# Fitting a minibinder to a HEPN domain

The surface this binder covers is a patch of helices and adjoining loops on a HEPN domain-containing protein from unclassified Chloroflexota. All structures and binding effects described here come from computation rather than experiment.

Target sequence: MDWKVQVKTELDLARAAREAGNEGKARVCARRAAGYVIGEYLRQRELPSVRSSAYARLQYLRSLPNISPQVRNVTDHFLVRITPDHTLPVEVDLLSEVRWLAYELLADIIE

Starting minibinder, 74 residues: PGRYRRRREELERALRAISRIIRDFERFARRHGLEGDPRAQEIARRLQQIHGIIYVALEIVRELEEEERERAAQ

Folding the sequences together gives this model.
Amino acid sequence: MDWKVQVKTELDLARAAREAGNEGKARVCARRAAGYVIGEYLRQRELPSVRSSAYARLQYLRSLPNISPQVRNVTDHFLVRITPDHTLPVEVDLLSEVRWLAYELLADIIE
Amino acid sequence: PGRYRRRREELERALRAISRIIRDFERFARRHGLEGDPRAQEIARRLQQIHGIIYVALEIVRELEEEERERAAQ
């Protein structure tokens, strides 16, 4: 099982990267955490499994017809291309959004 | 092999190399009692930044590989 362990591991890595000034790396780790959340959501709903990458899972979730505008907006934040200066074009806290996504999709609180 | 495979492999090698350099510098700093020296701390910080830059570049190349596979499947 261990999707929660995988999510917490990536969030810990993202926080460590942020503390070290590596915002680009923090974004990559946060995206991977979101991928684990989405992977579990798809499993629970018995939807077709896509490739295991976070990128593929985010794209697939975004394409589903029944996804709320709020979920769609959050997935778009994770899909924003990493810029050469490693900053987000939008003022968004992806670590908080991973937790929001877990609550919204899975009714689970990630501490 | 895909268009990006060689670039990905180069970045993977670079990431391993910078990881080795970081580890070796940490040992050097300990051996010479430099762990509290601000100049040694600056070097360590910059090496970690280089690691992060390579890490992100590698992720971008992997995204390009994934896009290439998606186009080939359509």

Each design makes one substitution in the binder's second helix and is compared with the baseline, the best design so far.

## Along the binder's second helix

Problem: The starting design has no reliable docking position, so its contacts are unknown. What does E59I, replacing acidic Glu59 with a hydrophobe, do?

Solution: Computed binding goes down. Placement remains uncertain, so no contact explains the drop.

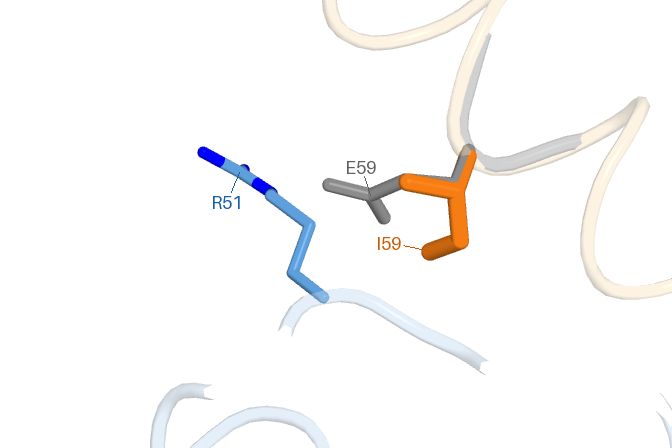
E59I near target Arg51, with the old binder overlaid on the new pose (old side chain gray, new one orange, target residues blue). Throughout, dashed lines are the polar contacts of just the one model drawn; the text follows the consensus of the predictions, so the two can differ.

Problem: Binder Glu70 likewise has no known partner. How does the small, branched valine of E70V fare?

Solution: Predicted affinity stays about level, and the docking is still unresolved.

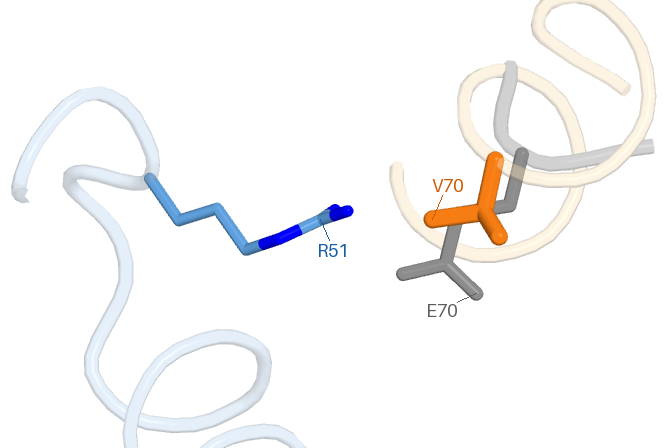
E70V beside target Arg51.

Problem: What follows from R39E, a charge reversal at binder Arg39, whose contacts are also unknown?

Solution: Little changes in silico, and no dependable pose emerges.

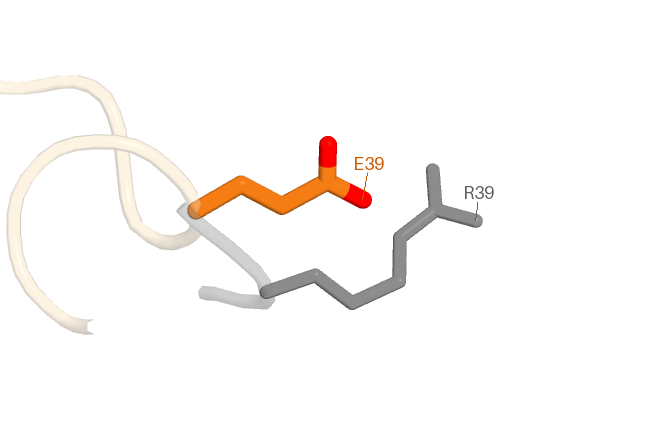
R39E, with no target residue near enough to draw.

Problem: E59K makes binder position 59 positive. Does that matter?

Solution: Computed binding is about the same, with the binder still unplaced.

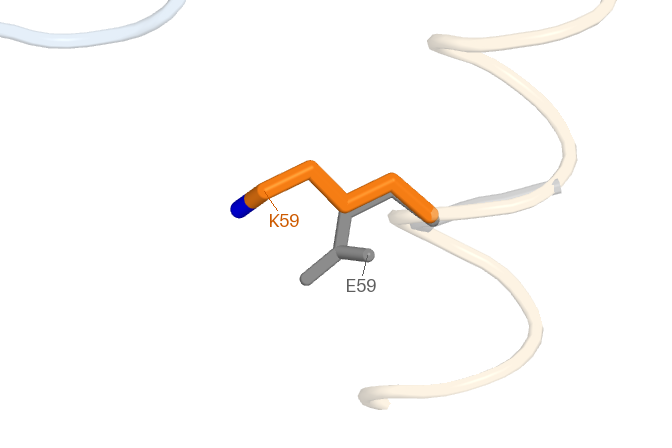
E59K, with the old binder overlaid on the new pose and no target residue in range.

Problem: Q49R exchanges neutral binder Gln49, with no established partner, for arginine. What happens?

Solution: The design roughly ties with the baseline in silico. Arg49 hydrogen-bonds to the backbone of target Gly21, apparently to little benefit.

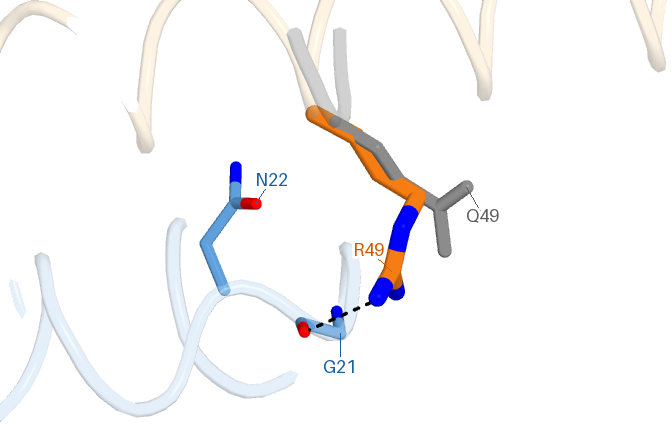
Q49R with target Gly21 and Asn22.

Problem: Binder Gly52 has no side chain and no assigned contacts. What if G52R puts a long, charged residue there?

Solution: Predicted affinity is lower. Without a trustworthy pose, the cause stays open.

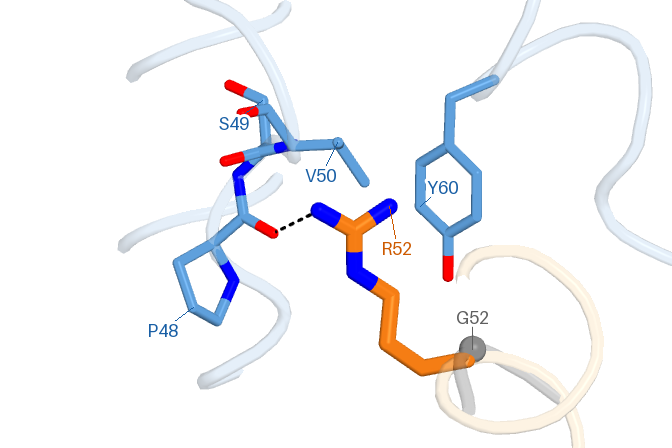
G52R near target Pro48, Ser49, Val50 and Tyr60, with the old binder overlaid on the new pose.

Problem: How does E70L, offering a larger hydrophobe than valine in place of binder Glu70, compare with the baseline?

Solution: The modelled interaction is essentially unchanged and its geometry still uncertain. The starting design remains the baseline.

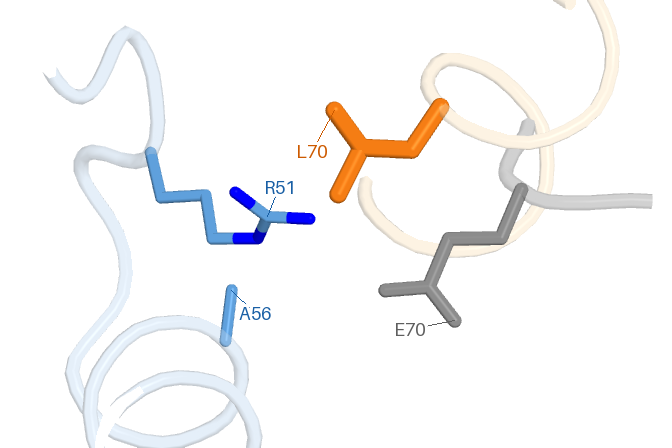
E70L with target Arg51 and Ala56.

## Around the target's Ile82 loop and Val28 helix

Problem: I53W replaces binder Ile53, whose partners are unknown, with a broad aromatic ring. What is the effect?

Solution: The modelled interaction gets much stronger, and I53W enters the baseline. Trp53 rests against target Ile82, Thr83 and Pro84. Covering this largely nonpolar stretch of loop probably helps the binder settle into one position.

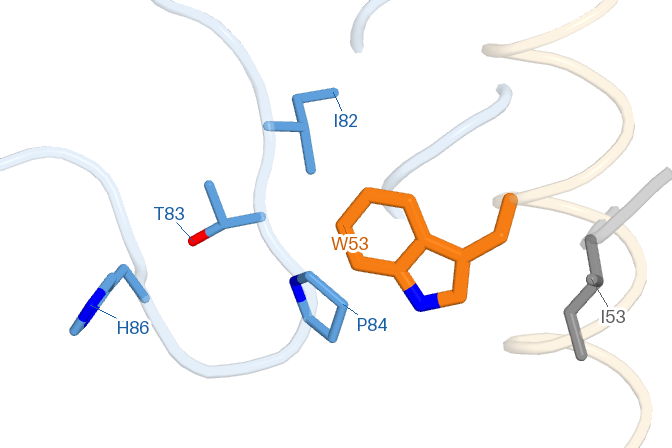
I53W with target Ile82, Thr83, Pro84 and His86.

Problem: Binder Gly52 now grazes target Asn22, Gly24 and Lys25. What does G52H do?

Solution: Computed binding falls sharply, and the binder loses its defined placement. The backbones probably approach too closely here to admit a ring.

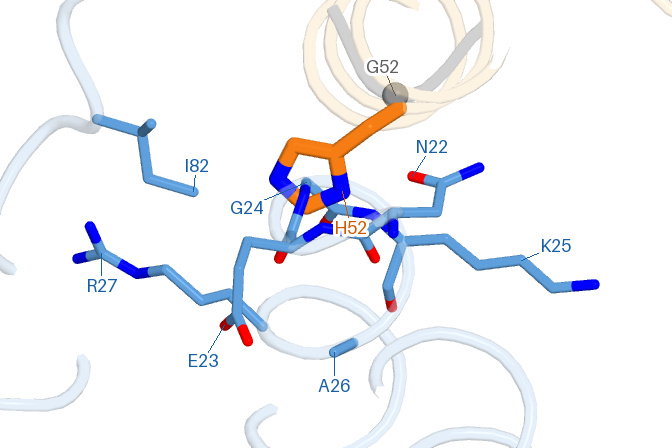
G52H overlaid on the earlier pose, among target residues including Asn22, Gly24, Lys25 and Ile82.

Problem: Binder Glu59 lies against target Val28 and forms a salt bridge with target Arg32. How does the shorter, neutral side chain of E59N fare?

Solution: It underperforms in silico. Asn59 keeps the Val28 contact but lacks the salt bridge, a likely cause. Other contacts shift too: binder Val56 gains packing with target Val28, while binder Tyr55 loses its hydrogen bond to target Arg32.

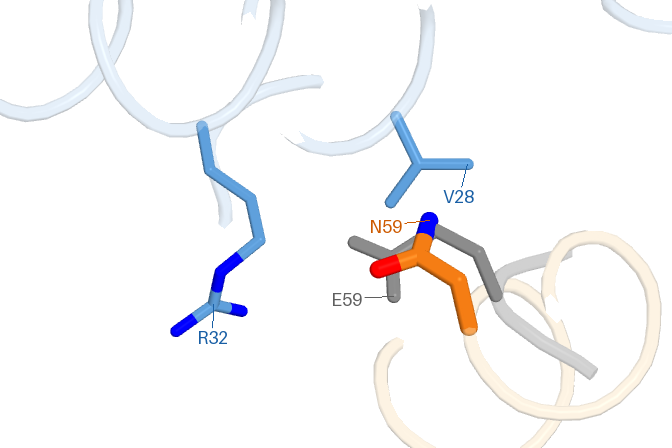
E59N with target Val28 and Arg32.

## The margins of the patch

Problem: Binder Ile60 makes no consistent contact with the target. What comes of making it acidic with I60E?

Solution: Predicted affinity is higher, and I60E is carried forward. The contacts do not explain this: Glu60 has no regular partner either, and binder Glu66 loses a hydrogen bond to target Ser53. Added negative charge may suit this arginine-rich surface.

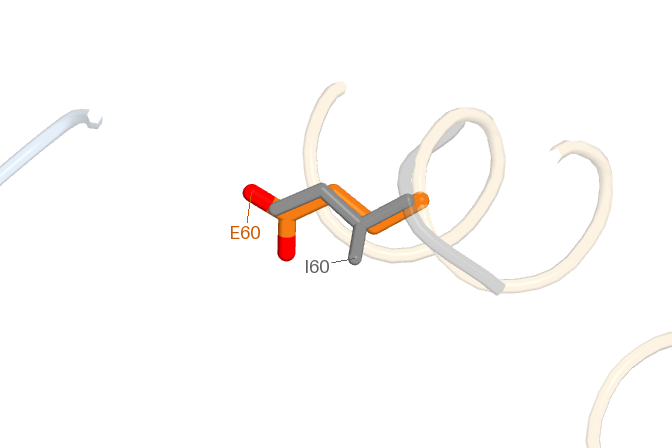
I60E, with no target residue close enough to show.

Problem: Binder Glu67 brushes target Tyr55. Does trimming it with E67A make a difference?

Solution: Computed binding holds about steady, and the baseline stays. Ala67 has no lasting target contact, suggesting that the original touch contributes little.

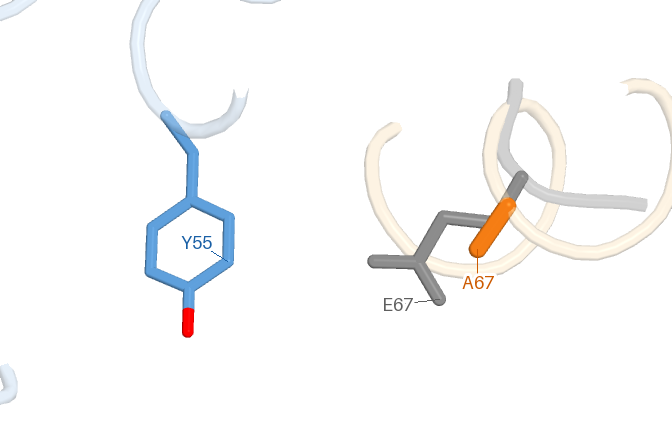
E67A beside target Tyr55.

Problem: In this baseline, binder Trp53 leans on target Ile82. What happens when W53L swaps the ring for leucine?

Solution: Predicted affinity is similar, and Trp53 is retained. Leu53 meets target Pro84 instead, so a ring appears unnecessary here. Since the starting isoleucine is also hydrophobic, shape may matter, although leucine is tested only with binder Glu60 present.

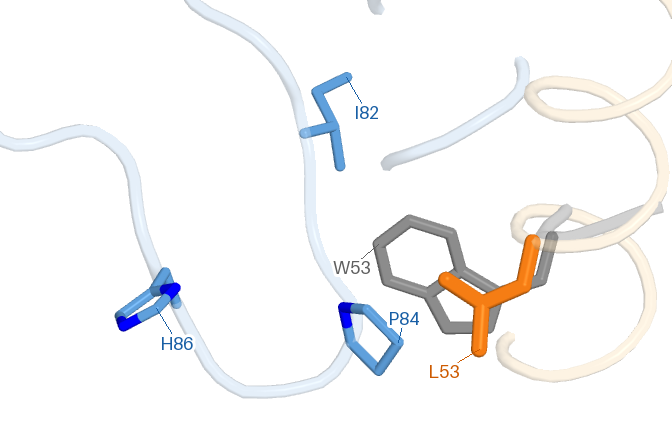
W53L with target Ile82, Pro84 and His86.

## Facing target Arg32 and Asn22

Problem: E59Q keeps the length of binder Glu59, which contacts target Val28 and Arg32, but removes its charge. What results?

Solution: The modelled interaction gets weaker. Gln59 still touches Val28 and hydrogen-bonds to Arg32, but cannot form a salt bridge. Together with E59N, this suggests that the charge itself matters once the binder is docked.

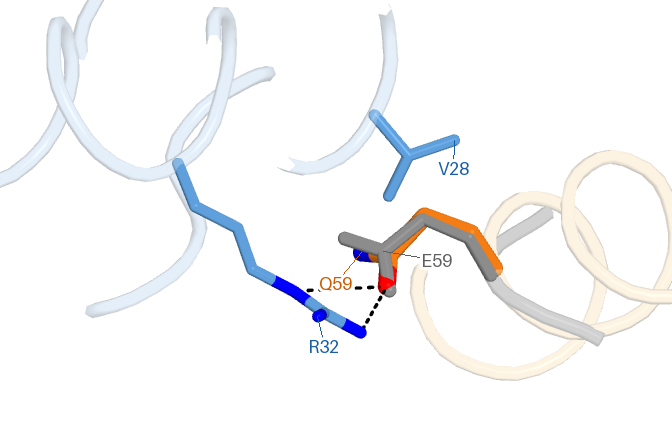
E59Q with target Val28 and Arg32.

Problem: Binder Gln48 sits against target Ala20 and Asn22, making backbone and side-chain hydrogen bonds with the latter. How does Q48F fare?

Solution: It is predicted to diminish binding greatly. The binder docks differently, with Phe48 against target Pro65 and Asn66. Phenylalanine lacks the amide's hydrogen-bonding groups, which probably help secure the baseline arrangement.

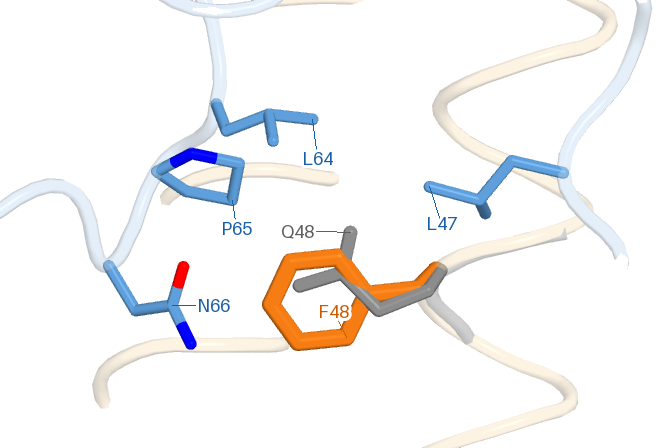
Q48F near target Leu47, Leu64, Pro65 and Asn66, with the old binder overlaid on the new pose.

Problem: Binder Tyr55 spans target Lys25, Val28 and Arg32, and hydrogen-bonds to that arginine. What does Y55Q do?

Solution: Computed binding goes down. Gln55 still meets Lys25 and Val28 but no longer engages Arg32, probably because it lacks tyrosine's reach and broad ring. Elsewhere, binder Gly52 gains a backbone hydrogen bond to target Asn22, and binder Glu66 loses its bond to target Ser52.

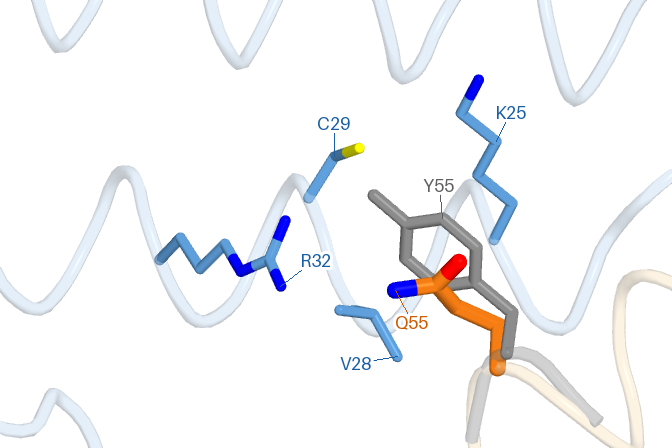
Y55Q with target Lys25, Val28, Cys29 and Arg32.

## From the target's Arg51 loop across to Ile82

Problem: Binder Glu70 rests on target Arg51 and forms a salt bridge with it. What if E70D shortens the acid?

Solution: Predicted affinity hardly moves, and the baseline stands. Asp70 touches Arg51 without the salt bridge, so that pairing seems dispensable, perhaps because it is exposed to water.

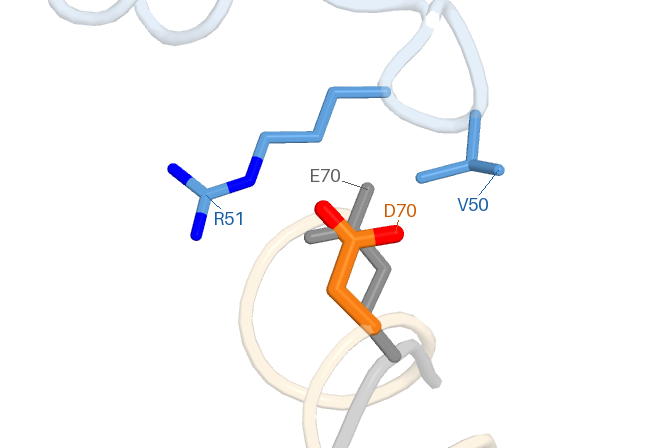
E70D with target Val50 and Arg51.

Problem: G52Y puts tyrosine where binder Gly52 skims target Asn22, Gly24 and Lys25. How does this design compare?

Solution: It underperforms by a wide margin in silico. The binder relocates, with Tyr52 against target Leu47 and Tyr60 and hydrogen-bonded to the backbone of target Pro48. As with histidine, the original site probably lacks room.

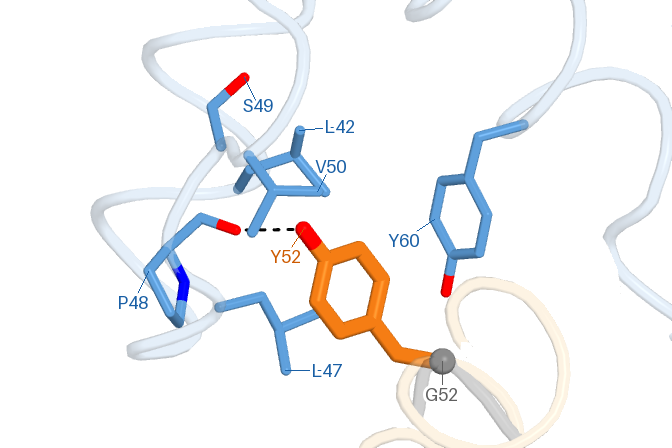
G52Y near target residues including Leu47, Pro48 and Tyr60, with the old binder overlaid on the new pose.

Problem: Binder Ala57 has no persistent target contact. What follows from the long, positive side chain of A57R?

Solution: It is predicted to boost binding and joins the baseline. Arg57 only grazes target Ile82, too little to explain the gain. Farther along, binder Glu63 gains packing with target Ser53, and binder Glu66 trades its hydrogen bond to target Ser52 for packing. Binder Glu70 exchanges its salt bridge with target Arg51 for a hydrogen bond to the Ser52 backbone. The helix may be seated a little differently.

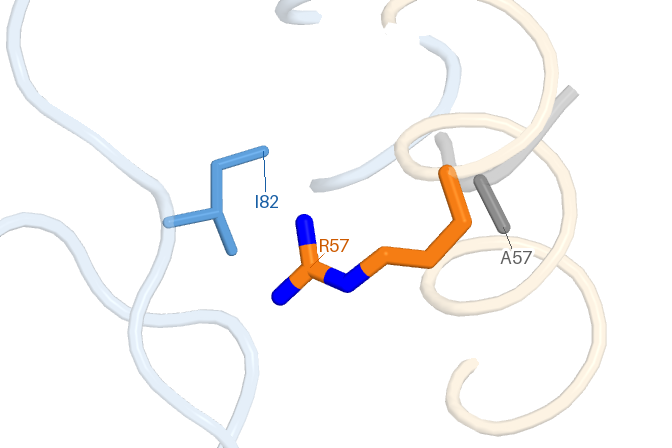
A57R beside target Ile82.

## The whole interface

The best design combines I53W, I60E and A57R, and its predicted affinity is far higher than that of the start.

Final sequence: PGRYRRRREELERALRAISRIIRDFERFARRHGLEGDPRAQEIARRLQQIHGWIYVRLEEVRELEEEERERAAQ

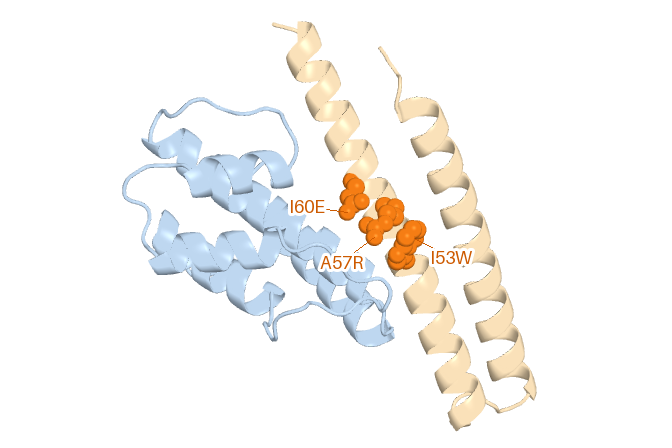
The final complex, with the target pale blue, the binder pale orange and side chains that differ from the start as orange spheres.

The predictions favor a helix with a hydrophobic side chain, tryptophan or leucine, at binder position 53. In the final model, Trp53 lies against target Pro84 and His86, while binder Val56 covers target Gly24, Val28 and Ile82. Around this nonpolar center, they favor an amide at binder position 48 for target Asn22, and tyrosine at 55 with glutamate at 59 for target Val28 and Arg32.

They also favor glutamate at binder position 60 and arginine at 57, for less certain reasons. Binder Glu60 forms a salt bridge with target Arg81 in the final model, though not when first introduced. Binder Glu63 pairs with target Arg31, a contact no substitution tests directly. Binder positions 67 and 70 tolerate the changes tried.

To preserve predicted binding, keep glycine at binder position 52, where every bulky replacement tried underperforms, and avoid putting phenylalanine at 48, replacing the tyrosine at 55 with glutamine, or neutralizing the acid at 59.